User: The target is a bacterial putative zinc ribbon domain-containing protein, and the binder is an 85-residue minibinder.

Target: MEEKICQSCGMNMKSAEDFGTNADGTRNEEYCIYCYQNGTFTRDVTMEEMVETNLEYLDHWNKETGNNFTPDEARPMLREFLSILKRWNKE

Starting design: SLRKLKHKFLKIILLFLEEDPKQTKSKISAPFAFLTYYKAVLEGLKQGLTKEEILKILIQMFKKRVKNDKVVERITKEAEKMLNQ

Here is the predicted structure of the unmutated complex.
């Protein structure tokens, strides 16, 4: 039941359709389909912009899980989370 | 150092998220499941808990969400190893 975590946006890649694609059409194991297609990233964004994109779903997630994180509380933690992912760490 | 310790916990949490299918009911839930674990780390550090005490808290949270004992045992051993490297 192991699931991969997209190294760009942090979403789970649970099934084959979630994975991105390399330039040769093969499955990319590190990035999801929304972030990486045909060997390139689909959006030219900064890590901070990716944090804000994730925050757009915060209300939905809070309601789904019974949590009450605020954007101000979540933002610095999401920044730390993304910073260890391959796309943003660069190391 | 505190930064290095936080980094270890970030990696441990990432390990948990990859092994817990229940935290991923929707495709967008993993970053937010991360928030619940990492908040516990930050609060534990603020309260002066040891890294071992904080890890126990995280494992307890993981056990509540993952009921497969073999997975929990394997992940616990790996997390302890990562914390002590």

How does this design sit on the target?

Reply: The structures and binding outcomes here are all computed predictions, not measurements. The binder uses two helices and the loop between them. On its first helix, Leu10 lies against target Glu80 and Ile84, and Leu14 against target Ile5. In the loop, Lys27 forms salt bridges with target Glu17 and Asp18. The second helix sets Pro31, Phe32, Phe34 and Leu35 on a largely hydrophobic target surface that includes Trp61, Phe69, Met77, Leu78 and Phe81. Each edit is made on the best binder so far, called the parent.

User: What does Leu17Ile do in the first helix?

Reply: Predicted affinity is about the same, so the parent stays. Leucine only grazes target Ile5, Asn12 and Phe81, while isoleucine rests more fully on Ile5. Binder Leu14 meanwhile trades target Ile5 for Ile84, so the packing seems mostly redistributed.

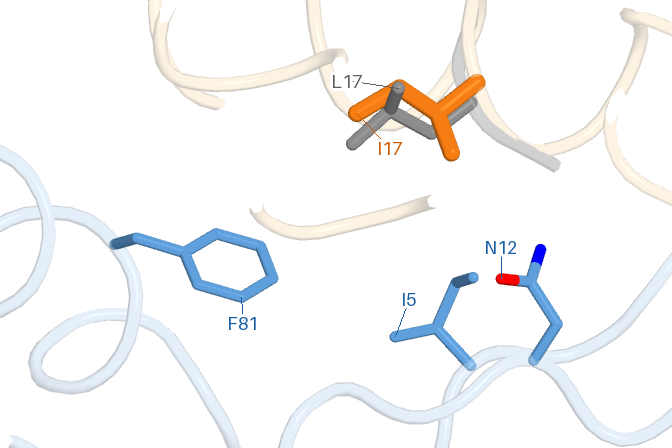
Leu17Ile beside target Ile5, Asn12 and Phe81, with the old side chain gray, the new one orange and target residues blue. The close-ups each come from a single predicted structure, whose polar contacts are dashed; the discussion ignores those that don't recur across predictions.

User: What about Phe32Trp with Leu35Ala, in the second helix?

Reply: This design is predicted to bind worse and is dropped. The pose shifts, and position 32 keeps target Trp61 but exchanges Tyr57 and Leu58 for Phe69. Ala35 still meets target Phe69 and Met77 but falls short of Ala74 and Leu78. An underfilled hydrophobic patch is plausible, though either edit could be responsible.

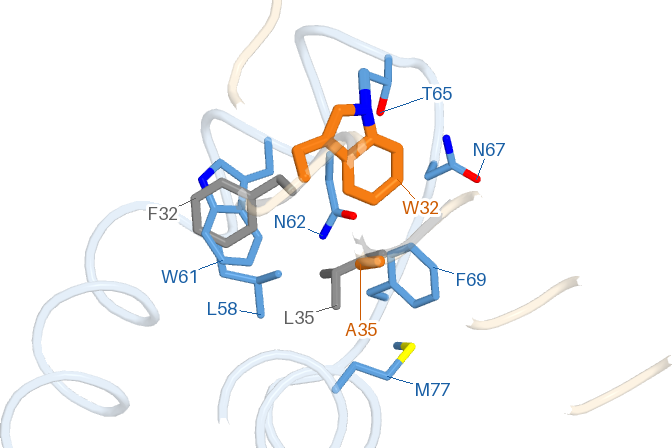
Phe32Trp and Leu35Ala near target Leu58, Trp61, Phe69 and Met77.

User: And Phe32Leu alone?

Reply: The predicted effect is neutral, and the parent is retained. Leucine keeps phenylalanine's contacts with target Tyr57, Leu58 and Trp61 and adds Leu78. This suggests that the position does not need an aromatic ring.

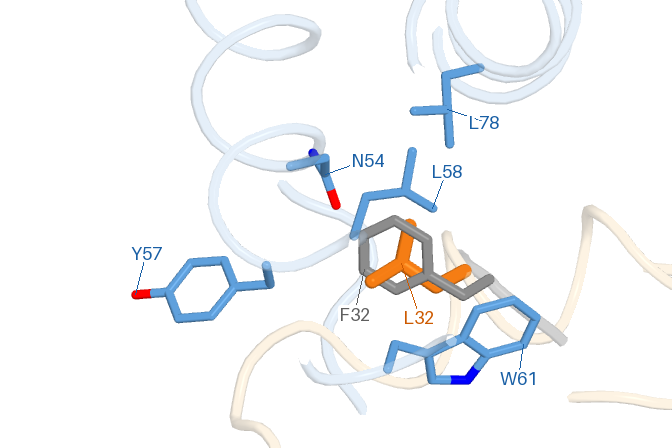
Phe32Leu among target Tyr57, Leu58, Trp61 and Leu78.

User: How does Pro21Tyr with Pro31His fare?

Reply: It is level with the parent by the score, so neither edit is kept. Pro21, in the first helix, only brushes target Glu3 and Lys14, whereas tyrosine lies against both and hydrogen bonds to Asn12. His31 keeps proline's contacts with target Gly10 and Phe81 and hydrogen bonds to Asn54 and the Cys9 backbone. The pose shifts, however, and binder Thr24 and Lys27 lose backbone hydrogen bonds, which may offset the gains.

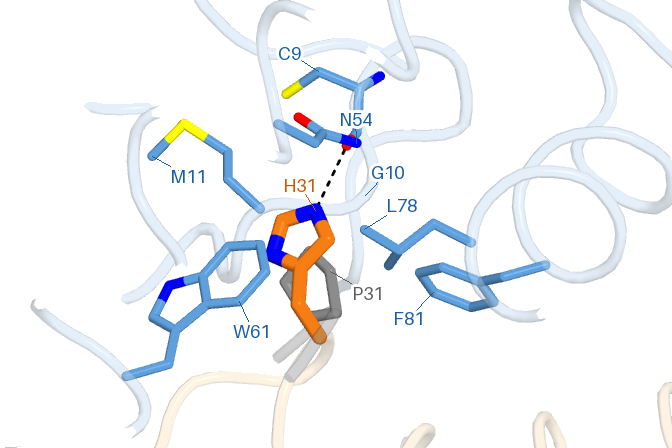
Pro31His with target Cys9, Gly10, Asn54, Trp61 and Phe81.

User: What if Pro31Leu accompanies Phe32Trp?

Reply: The modelled interaction is about as strong as before, and the parent stands. Leu31 adds target Asn54 and Trp61 to proline's partners, while Trp32 leaves target Tyr57 and Leu58 for Thr65 and Asn67. That Trp32 is tolerated here points toward Leu35Ala as the earlier problem, without proving it.

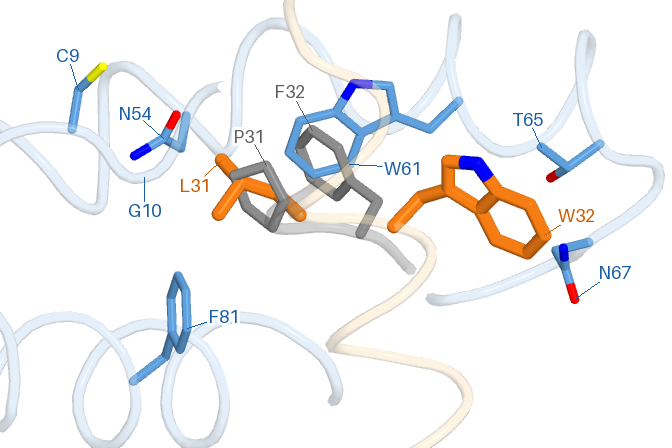
Pro31Leu and Phe32Trp near target Asn54, Trp61, Thr65 and Asn67.

User: What happens with Leu10Arg and Leu14Asp?

Reply: Predicted affinity is far lower, and the pair is rejected. Arg10 keeps target Ile84 but loses Glu80, despite their opposite charges. Asp14 scarcely reaches target Ile5, where leucine was in close contact. Charged groups are costly to remove from water and probably suit this nonpolar face poorly, although the two edits cannot be separated.

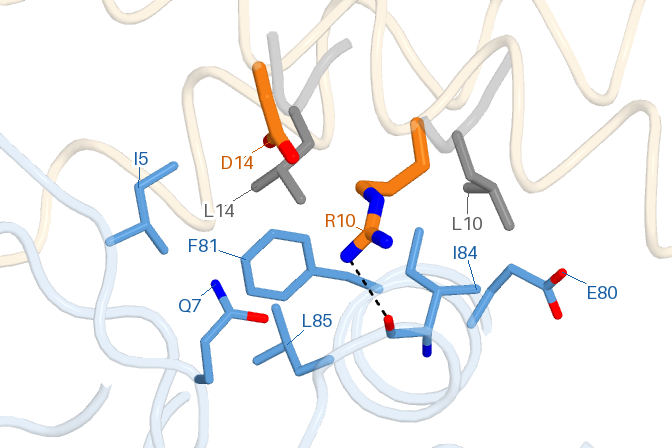
Leu10Arg and Leu14Asp facing target Ile5, Glu80, Phe81 and Ile84.

User: And Glu18Lys together with Leu35Tyr?

Reply: The design is predicted to bind far worse and is discarded. In the parent, Glu18 sits near the like charge of target Glu2, and Leu35 nestles among target Phe69, Ala74, Met77 and Leu78. The edited binder cannot be placed reliably, so there are no new contacts to interpret. Tyrosine may be too bulky or polar for that site, but the lysine could also contribute.

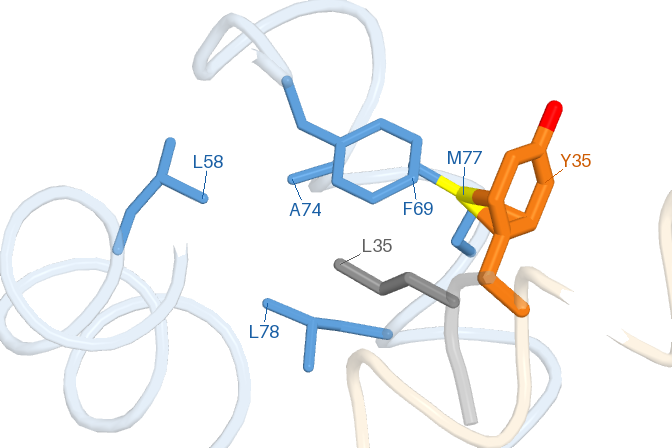
Leu35Tyr with target Phe69, Ala74, Met77 and Leu78.

User: What does Pro21Met do?

Reply: The predicted effect is positive, and this design becomes the parent. Where proline hardly met the target, methionine extends along its Glu3, Lys4, Ile5 and Asn12. A flexible, nonpolar chain seems to fit these strands and the adjoining loop. The pose also shifts: binder Ile28 gains a backbone hydrogen bond to target Asn12, and binder Leu14 moves from target Ile5 to Ile84, so the benefit may not be purely local.

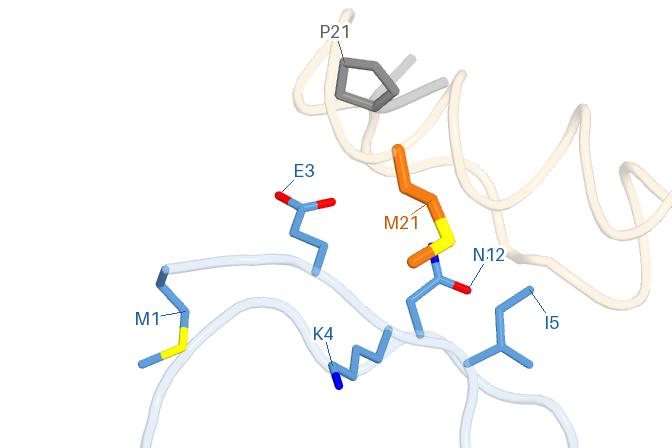
Pro21Met alongside target Glu3, Lys4, Ile5 and Asn12.

User: How about Leu14Ile with Pro31Tyr?

Reply: The modelled interaction gets much weaker, so both are left behind. Ile14 touches target Phe81 and Ile84 just as leucine does. Tyr31 reaches target Leu78 and hydrogen bonds to the Asn54 backbone, but gives up proline's contacts with Gly10, Met11 and Phe81. The large ring is the likelier cause, though it is not tested alone.

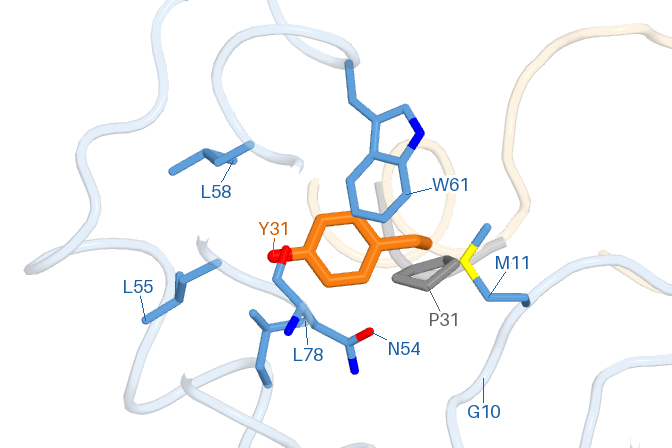
Pro31Tyr near target Gly10, Met11, Asn54, Trp61 and Leu78.

User: What comes of Tyr38Phe in the second helix?

Reply: Predicted affinity hardly changes, and tyrosine stays. The ring still lies on target Met77 and Glu80, but the hydrogen bond to Glu80 disappears with the hydroxyl. That bond apparently adds little, perhaps because water can replace it.

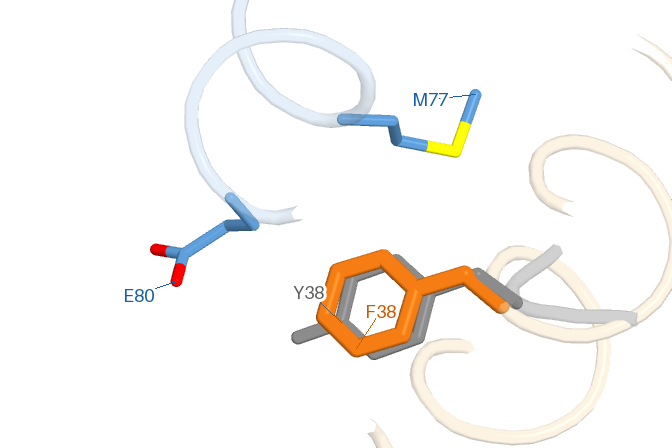
Tyr38Phe against target Met77 and Glu80.

User: And Met21Arg?

Reply: That design is inferior by the score, so methionine remains. Arginine keeps target Glu3 and hydrogen bonds to Asn12, but loses Lys4 and Ile5. The earlier Tyr21 also bonded to target Asn12 without reaching those residues, which suggests that methionine's packing is worth more than this polar bond.

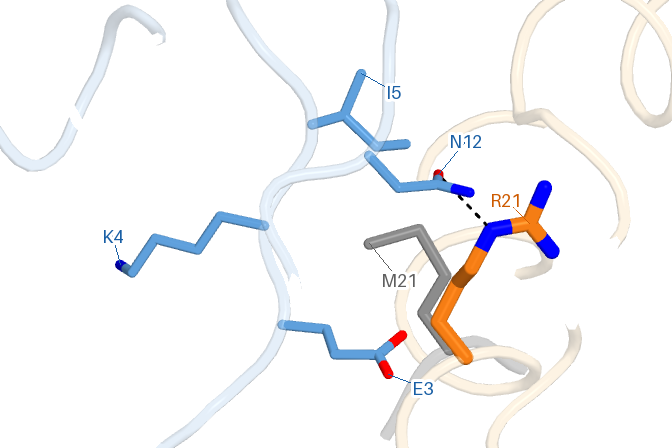
Met21Arg beside target Glu3, Lys4, Ile5 and Asn12.

User: What does Ile28Lys do in the loop?

Reply: It is predicted to bind worse and is not kept. Lysine leans on target Tyr57, but isoleucine's backbone hydrogen bond to target Asn12 is gone, as is the one from binder Ala30. Binder Met21 also loses target Glu3 and Lys4. The edit seems to disturb how the loop and its neighbours are seated.

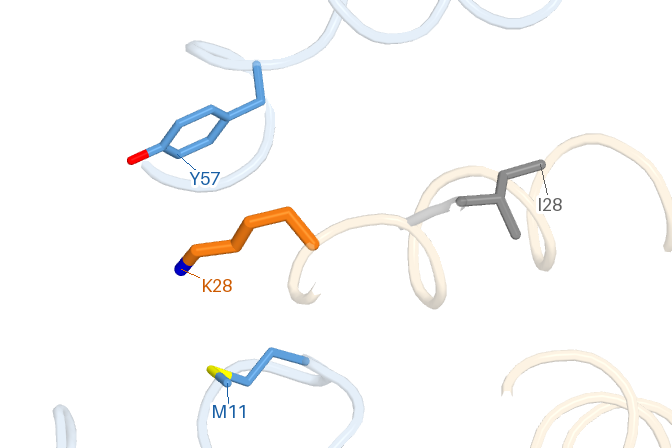
Ile28Lys near target Met11 and Tyr57, with the old binder laid onto the new pose.

User: What about Phe34Tyr?

Reply: The predicted effect is strongly negative, so phenylalanine stays. Both rings contact target Met77 and Phe81, and tyrosine adds a hydrogen bond to the Met77 backbone. Binder Met21, however, loses target Glu3 and Lys4. Accommodating the hydroxyl may displace the binder, but the contacts do not fully explain so large a drop.

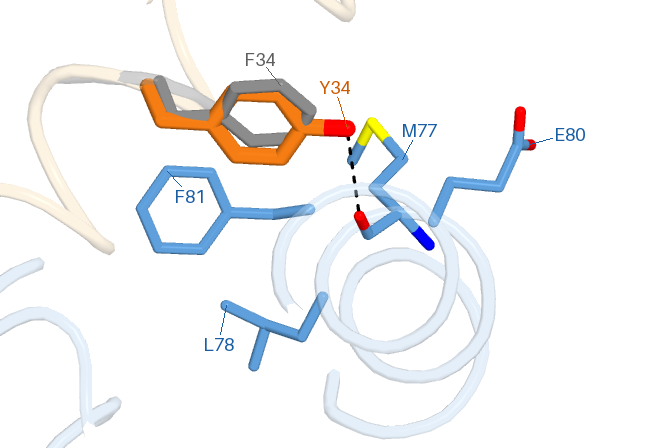
Phe34Tyr among target Met77, Leu78, Glu80 and Phe81.

User: How does Lys39Met compare?

Reply: It ties with the parent by the score and is not adopted. Methionine keeps target Phe69 and replaces lysine's salt bridge to Glu73 with packing against Glu73 and Met77. The two kinds of contact appear interchangeable here.

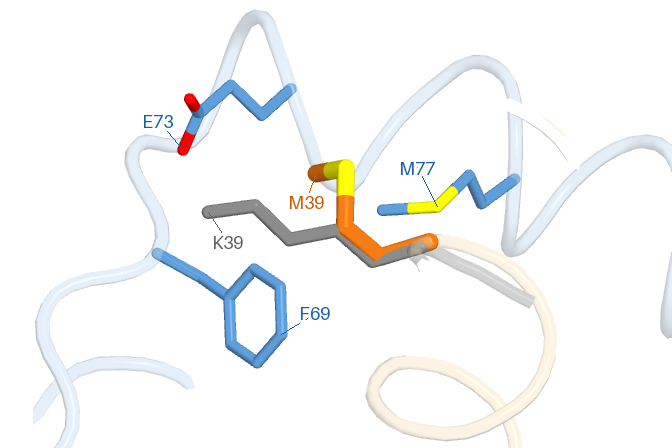
Lys39Met with target Phe69, Glu73 and Met77.

User: What does Leu17Ile do on the parent carrying Met21?

Reply: Predicted affinity is higher, making this the new parent. Either side chain only skims target Ile5, so direct contact does not explain it. Binder Ser26 gains hydrogen bonds to target Glu3 and contact with Lys14, hinting at an indirect effect on the loop. The same edit was neutral in the starting design, so its value seems to depend on its surroundings.

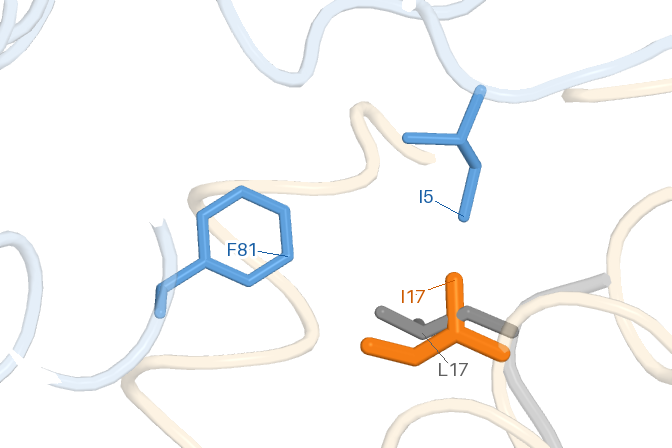
Leu17Ile near target Ile5 and Phe81.

User: And Leu10Ala combined with Phe32Ala?

Reply: The modelled interaction gets stronger, and both edits are carried forward. Ala10 still meets target Glu80 and Ile84. Ala32 keeps target Trp61 while letting go of Thr65, Asn67 and Phe69. Elsewhere, binder His7 gains a hydrogen bond to target Glu80, and binder Ile28 and Ser29 engage target Glu64, though binder Lys22 loses a salt bridge to target Glu2. Smaller side chains may let their neighbours settle closer, but neither edit can be credited alone.

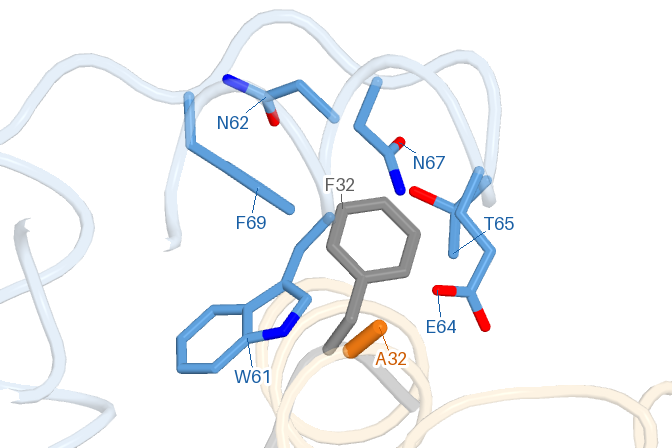
Phe32Ala beside target Trp61, Glu64, Thr65, Asn67 and Phe69.

User: What is the effect of Pro31Asn?

Reply: The design is predicted to bind about equally well, so proline remains. Asparagine keeps target Trp61 and Phe81 and swaps packing on Gly10 and Met11 for hydrogen bonds to Asn54 and the Cys9 backbone. A compact polar residue seems acceptable where it finds partners.

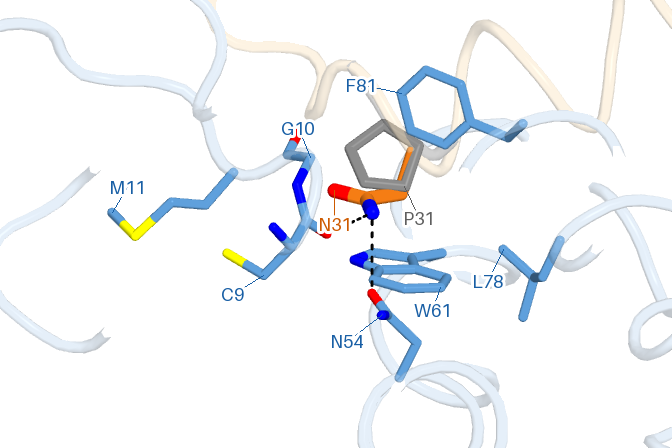
Pro31Asn with target Cys9, Asn54, Trp61 and Phe81.

User: How does Leu35Trp fare?

Reply: It is far inferior by the score and is rejected. Tryptophan keeps all of leucine's partners and adds target Leu58. Along the same helix, though, binder Thr36 loses its hydrogen bond to target Asn67, Lys39 its salt bridge to target Glu73, and Leu42 its contact with target Met77. The bulky ring probably props that stretch away from the surface.

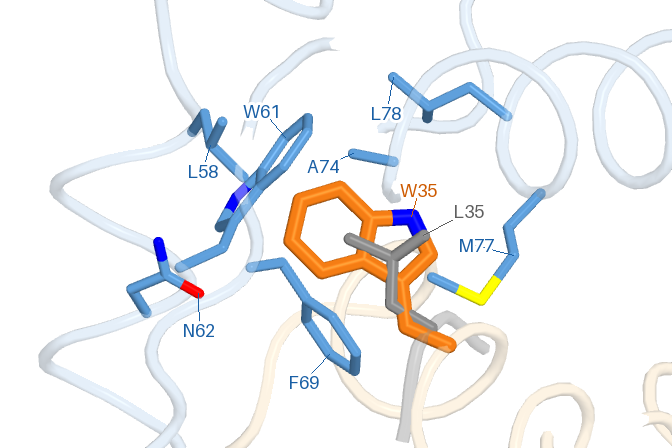
Leu35Trp among target Leu58, Trp61, Phe69, Ala74, Met77 and Leu78.

User: Which design is best overall?

Reply: The one carrying Leu10Ala, Leu17Ile, Pro21Met and Phe32Ala. It is predicted to bind far better than the start, and its interface is modelled with confidence.

Its sequence: SLRKLKHKFAKIILLFIEEDMKQTKSKISAPAAFLTYYKAVLEGLKQGLTKEEILKILIQMFKKRVKNDKVVERITKEAEKMLNQ

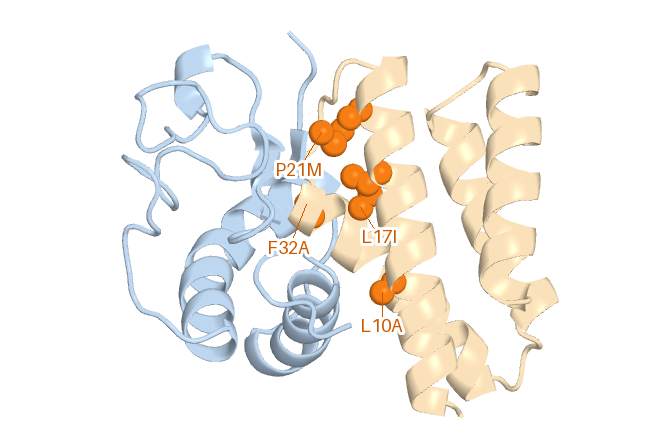
The whole final complex, with the target pale blue, the binder pale orange and the side chains that differ from the start as orange spheres.

User: So what does this target want from a binder?

Reply: The predictions favor a closely fitted second helix over target Trp61, Phe69, Met77, Leu78 and Phe81. At its centre they prefer binder Phe34, without a hydroxyl, and a medium-sized Leu35: every design with a smaller or larger residue at 35 does worse, though only tryptophan is tested alone. Position 31 accepts proline or asparagine, while the design with tyrosine fares badly. Position 32 can be as small as alanine, 38 takes tyrosine or phenylalanine, and 39 lysine or methionine.

On the first helix, they favor nonpolar residues: Ala10 and Leu14 against target Ile84, and Met21 along target Glu3, Lys4 and Ile5, with binder Ile17 helping once Met21 is present. In the loop, isoleucine is preferred to lysine at 28.

They argue against putting charges at binder positions 10 and 14 together, arginine at 21, or extra bulk at 35. A new hydrogen bond or contact is no assurance of higher predicted affinity, especially when existing contacts elsewhere are lost with it.